Biochemist: The target is a DUF4166 domain-containing protein from Xanthomonadaceae.

Target sequence: MASIPVSATAIEPTVFQQVLRAPFFNLPDTLRALHSIRGRGEYAGRVTVERGTNPLARLFAAVAGLPPAMADAPLRVGFATDAKGETWRRDFGGHPMASRLKCRKGLLIERLGPVQFRFLLHTADGAIYWNVAGVRLLGLLPLPVALFGRVQCREREHAGRYEFRVEAALPLAGPVIRYEGWLLPGDAAR

Starting minibinder: SKAKKLIKLLKKIFKEYKEFLKKYEEEYGSSSDAIHEGKFKFFDKLFEDENEEKYEKIIKEILE

Predicted structure:
Amino acid sequence: MASIPVSATAIEPTVFQQVLRAPFFNLPDTLRALHSIRGRGEYAGRVTVERGTNPLARLFAAVAGLPPAMADAPLRVGFATDAKGETWRRDFGGHPMASRLKCRKGLLIERLGPVQFRFLLHTADGAIYWNVAGVRLLGLLPLPVALFGRVQCREREHAGRYEFRVEAALPLAGPVIRYEGWLLPGDAAR
Amino acid sequence: SKAKKLIKLLKKIFKEYKEFLKKYEEEYGSSSDAIHEGKFKFFDKLFEDENEEKYEKIIKEILE
Repeated sequence: MASIPVSATAIEPTVFQQVLRAPFFNLPDTLRALHSIRGRGEYAGRVTVERGTNPLARLFAAVAGLPPAMADAPLRVGFATDAKGETWRRDFGGHPMASRLKCRKGLLIERLGPVQFRFLLHTADGAIYWNVAGVRLLGLLPLPVALFGRVQCREREHAGRYEFRVEAALPLAGPVIRYEGWLLPGDAAR
Repeated sequence: SKAKKLIKLLKKIFKEYKEFLKKYEEEYGSSSDAIHEGKFKFFDKLFEDENEEKYEKIIKEILE
């Protein structure tokens, strides 16, 4: 036993396991499977994206690299896990959107281009909810959290599929983006 | 003075961003995928824990 370096490498929790801890293990199989990927994994499905029209909302979406409006478009997500966390490479109907995710002090950190989101995650009724706890621009400038009170993200299992819904709006500028859809494990059927 | 230091830091970061993307495009091409991947990699490196701690310290000293 002592000759086995168990503490060094063998059982490293994934980002979502680190953030959610014990509640993670009560999630439905679909959510646990997606958030337990080690190494590489691919999921595919469909997504509908709606965009706001206010110029400030459009600027924020452009800075964060958010996808344009699209109806029932193909969605692909590549997951890669390494020592620094996870990389999610989303492809919304040909529009790539990549982010780096990690756990820091119990928060889920997601970096989309120059924007860093800090989320508190909680579970309810078998779903995962994301609440904004902080936002930074360029890793430098903290933005008031109150500006992001209308950001809602939910993940759940429905009909055997990973379902997601993301809504974001800014005060005065209004809606930035809304997207929803589903994923299944990708073309592993080959 | 403090604002001057912040502006100088931002200008340095922007210059590094442009240089990085130019080199990335030369190596990997100018397709949409290559451009997006280059931007992702720049910010992934910029936000490494060591750099993040460094920049947080600098910003604290500037904004106090």

Structural biologist: The structures and binding effects, however plausible, are computed rather than measured.

Biochemist: What is the expected affinity change for H36Y?

Structural biologist: An increase. In the binder's second helix, His36 rests against the target's Pro96. Tyrosine keeps that contact, reaches Ala98 and hydrogen-bonds to its backbone, probably anchoring the helix to that strand. This mutant becomes the baseline.

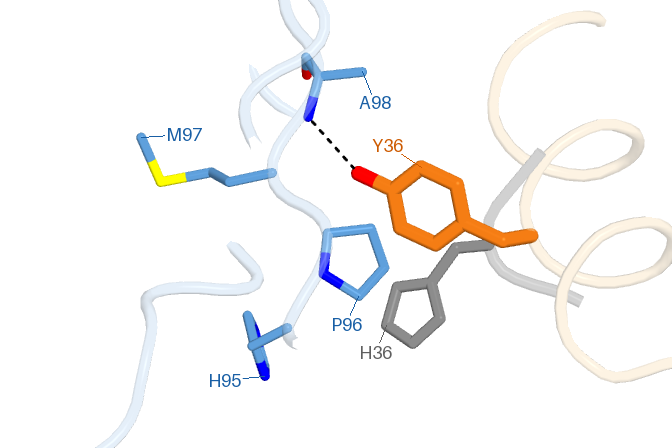
H36Y near the target's Pro96 and Ala98, with the old side chain gray, the new one orange and target residues blue. The close-ups each come from a single predicted structure, whose polar contacts are dashed; the description keeps to bonds found in a majority of the models.

Biochemist: Where does L9Y/F43M/D44I stand against the baseline in predicted binding?

Structural biologist: Far behind, with no reliable placement on the target. In the baseline, Leu9 grazes the target's Leu140, Phe43 lies against its Arg111, Gly113 and Pro114, and Asp44 pairs with its Arg100 and Arg111. Losing a ring and a charge could both hurt, but the three substitutions cannot be separated.

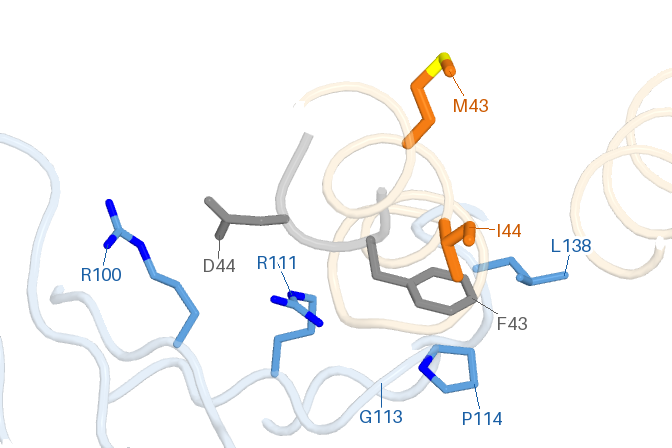
F43M and D44I, overlaid on the earlier pose, near the target's Arg100, Arg111 and Pro114.

Biochemist: What does F40V do to modelled affinity?

Structural biologist: Reduces it. Phe40, in helix two, covers the target's Thr87, Ala98 and Ser99, and its backbone hydrogen-bonds to Arg111. Valine retains only Ala98, and seems too short to span this strand surface.

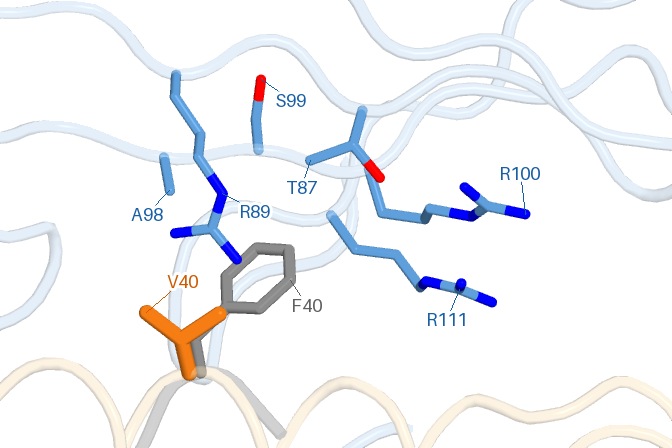
F40V near the target's Thr87, Ala98 and Ser99.

Biochemist: Does E48V enhance predicted binding?

Structural biologist: No, it reduces it. Glu48, in the loop after helix two, forms a salt bridge with the target's Lys84. Uncharged valine finds no lasting partner, which may explain the drop.

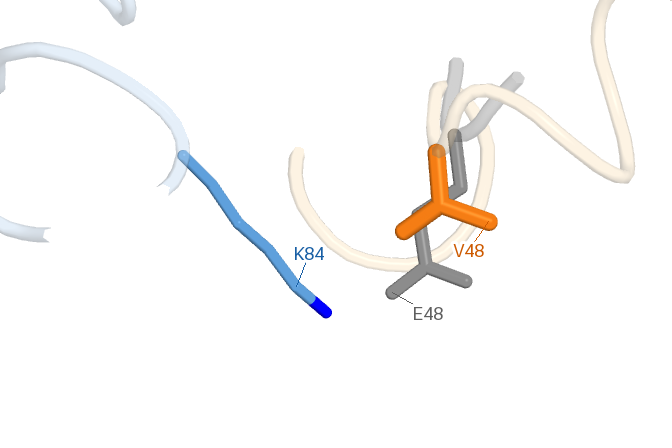
E48V near the target's Lys84.

Biochemist: Is L10N predicted to strengthen or weaken binding?

Structural biologist: To weaken it. Leu10, in the first helix, only skims the target's Leu138 and Leu140. Asparagine sits against Leu138, but the binder's Leu46 loses its contact there. A polar amide may be a poor fit among these leucines.

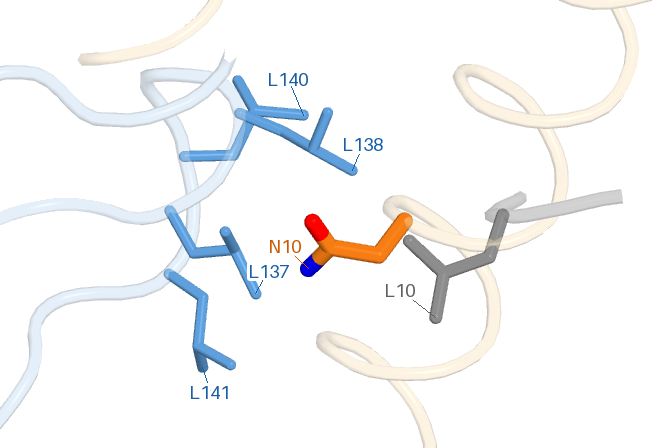
L10N near the target's Leu138 and Leu140.

Biochemist: Does F43L weaken or strengthen the computed grip?

Structural biologist: Weakens it. Where phenylalanine meets the target's Arg111, Gly113 and Pro114, leucine keeps only Gly113. A flat ring presumably suits the arginine and proline better than a branched chain does.

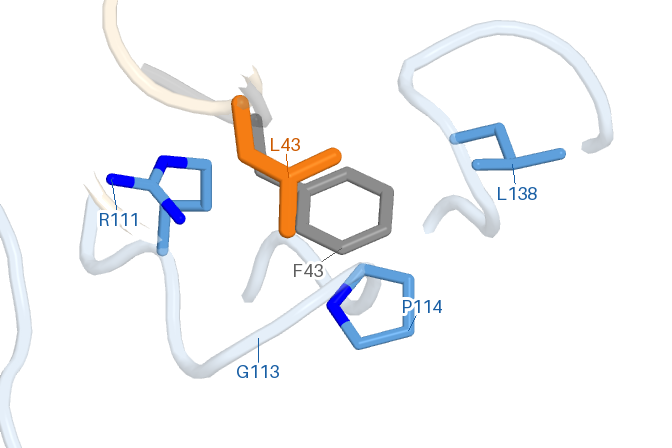
F43L near the target's Arg111, Gly113 and Pro114.

Biochemist: What affinity change is expected for L6D?

Structural biologist: A large decrease, and the complex cannot be modelled convincingly. Leu6, in helix one, merely brushes the target's Leu140, so that contact hardly explains it. Perhaps a charge here disturbs the binder's own helix bundle.

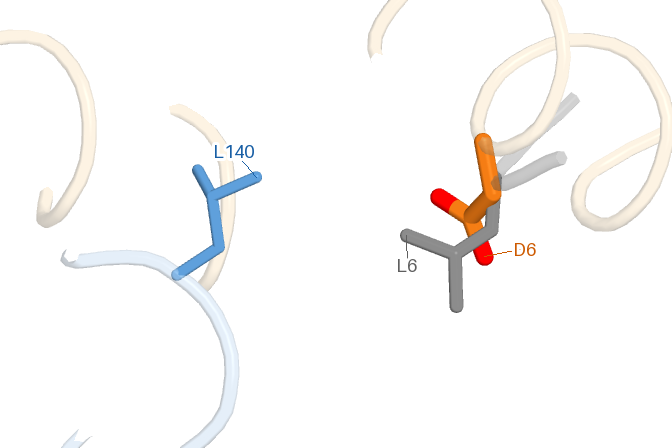
L6D near the target's Leu140.

Biochemist: Where do the predictions put L9F relative to the baseline?

Structural biologist: Behind it. Phenylalanine makes fuller contact with the target's Leu140 than Leu9 does, while the binder's Leu46 loses the target's Leu138. The extra bulk may crowd its neighbours, though the contacts don't settle it.

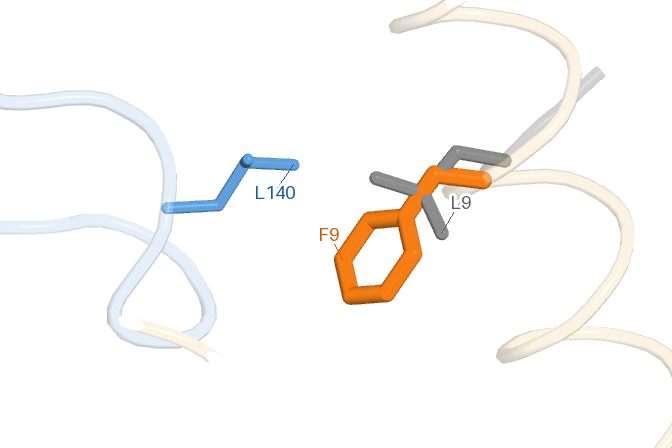
L9F near the target's Leu140.

Biochemist: What does F47L do to predicted affinity?

Structural biologist: Reduces it sharply. Phe47, late in helix two, nestles among the target's Arg111, Pro114, Gln116, Leu138 and Gly139. Leucine only grazes Arg111, Gln116 and Leu138, and the binder's Tyr36 loses its hydrogen bond too. Filling this site appears to steady the wider interface.

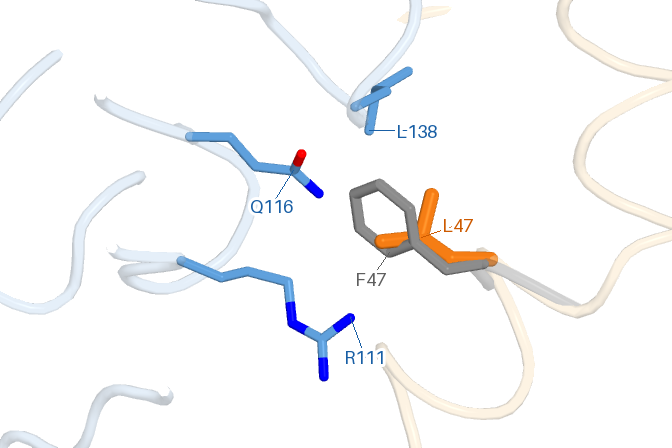
F47L near the target's Arg111, Gln116 and Leu138, with the old binder overlaid on the new pose.

Biochemist: Does E19K/Y36H/E61K enhance modelled binding?

Structural biologist: No, it reduces it. Binder positions 19 and 61 make no sustained target contact with either charge. Histidine at 36 keeps the target's Pro96 but gives up Ala98 and the hydrogen bond. That fits the first mutant, although the lysines may contribute.

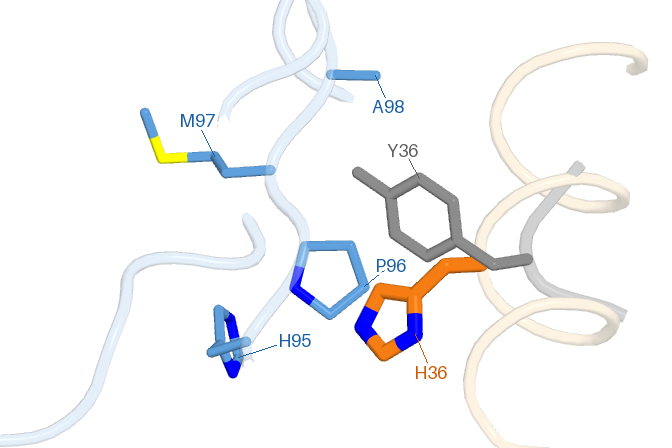
Y36H near the target's Pro96 and Ala98.

Biochemist: Is L6E/E52S/Y55E predicted to strengthen or weaken binding?

Structural biologist: To weaken it greatly, and the binder shifts position. In helix three, Ser52 gives up glutamate's salt bridge to the target's Arg104. Glu55 pairs with that arginine, abandoning tyrosine's contact with Leu140, while Glu6 just reaches the target's Leu141. Replacing hydrophobic side chains with acids may be costly, but no single substitution can be blamed.

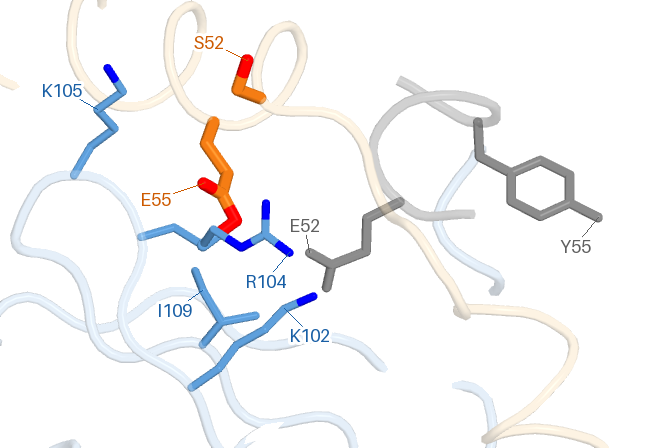
E52S and Y55E near the target's Lys102 and Arg104, with the old binder overlaid on the new pose.

Biochemist: Does F47Y weaken or strengthen the predicted grip?

Structural biologist: Strengthens it. The ring stays against the target's Arg111, Pro114, Gln116 and Gly139, and tyrosine adds hydrogen bonds to the backbone of Pro114, Leu138 and Gly139. Its hydroxyl probably satisfies polar groups that phenylalanine cannot. This is the new baseline.

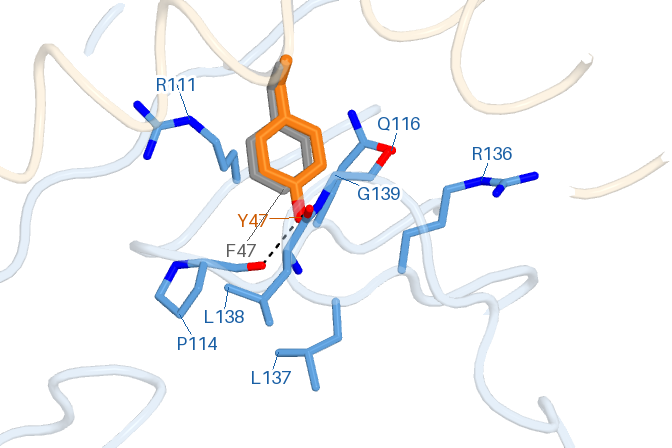
F47Y near the target's Pro114, Leu138 and Gly139.

Biochemist: What is the expected affinity change for L6I/E37I/D49S?

Structural biologist: None to speak of, so the baseline stays. Ile6 touches the target's Leu141 more lightly than leucine does. Ile37 forfeits a salt bridge to the target's Arg89, and Ser49 those to Lys102 and Arg104. These bridges may be dispensable, or offset by new contacts, such as the binder's Asp44 regaining the target's Arg100.

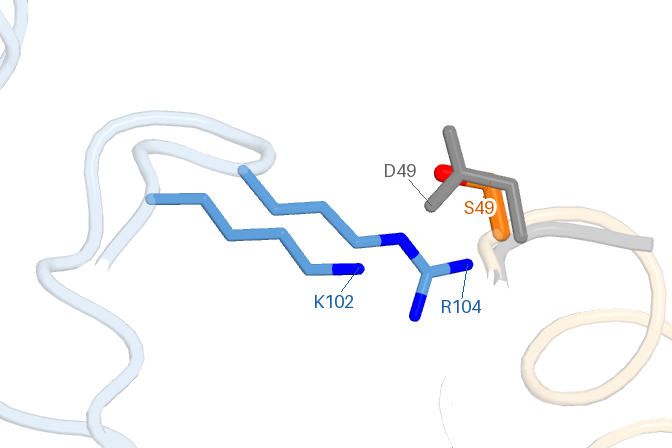
D49S near the target's Lys102 and Arg104.

Biochemist: Where does L6W/F40Y/D44Q stand in computed binding?

Structural biologist: Far behind the baseline. Trp6 adds the target's Leu140 to leucine's Leu141 contact. Tyr40 hydrogen-bonds to the target's Thr87 but loses the backbone bond to Arg111, and Gln44 drops aspartate's salt bridge to that arginine. The binder's Phe43 also leaves Arg111, suggesting that a looser hold there matters, whichever substitution is responsible.

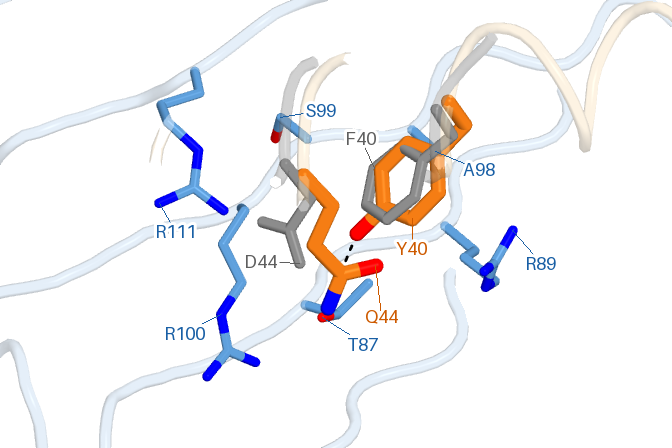
F40Y and D44Q near the target's Thr87, Arg100 and Arg111.

Biochemist: What does L6I/L9A/F43Y do to predicted affinity?

Structural biologist: Raises it. Tyr43 preserves phenylalanine's contacts with the target's Arg111, Gly113 and Pro114. Ile6 and Ala9 ease away from the target's Leu141 and Leu140 respectively, and the binder's Ile58 replaces its Ile13 against Leu140. Less bulk in helix one may let helix three settle closer, but no substitution is isolated. All three are kept.

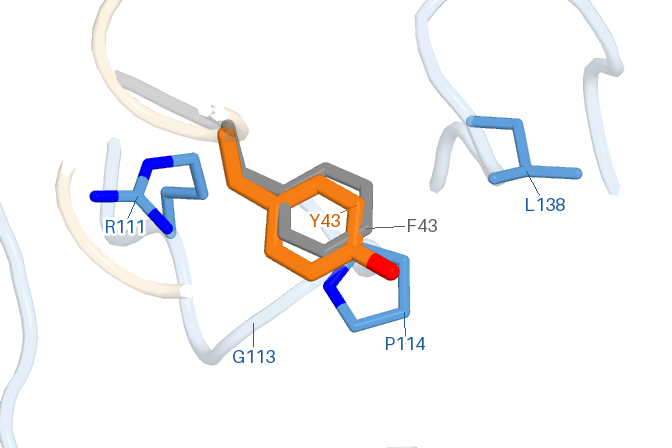
F43Y near the target's Arg111, Gly113 and Pro114.

Biochemist: Which design is best overall?

Structural biologist: That one, carrying L6I/L9A/H36Y/F43Y/F47Y. It is predicted to bind far better than the starting design, with a confidently modelled interface.

Final sequence: SKAKKIIKALKKIFKEYKEFLKKYEEEYGSSSDAIYEGKFKFYDKLYEDENEEKYEKIIKEILE

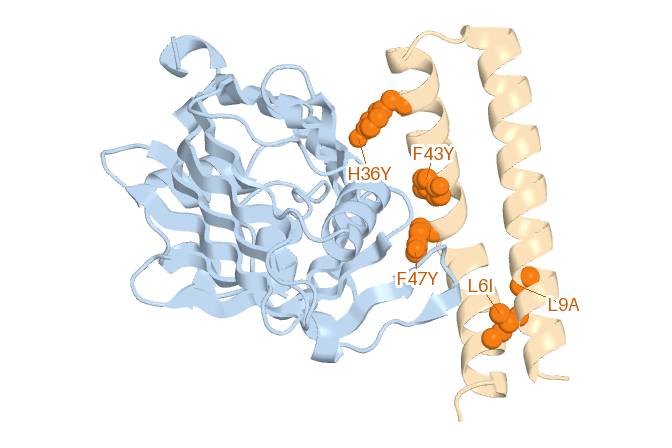
The final complex, with the target pale blue, the binder pale orange and side chains that differ from the start as orange spheres.

Biochemist: What does this target want from a binder?

Structural biologist: The predictions favor a row of aromatic side chains along helix two: Phe40 over the target's strands, phenylalanine or tyrosine at 43 beside its Arg111 and Pro114, and tyrosines at 36 and 47 that hydrogen-bond to its backbone. The binder's Leu10, Leu46, Tyr55, Ile58 and Ile59 supply hydrophobic cover around the target's Leu138 and Leu140.

Acidic side chains complement the target's basic ones. Glu48 seems worth keeping, as may Asp44 and Glu52, though those two change only alongside other substitutions; Glu37 and Asp49 look more negotiable. The predictions argue against smaller aliphatic replacements at 40, 43 and 47, an acid at 6, a bulky ring at 9 and a polar amide at 10.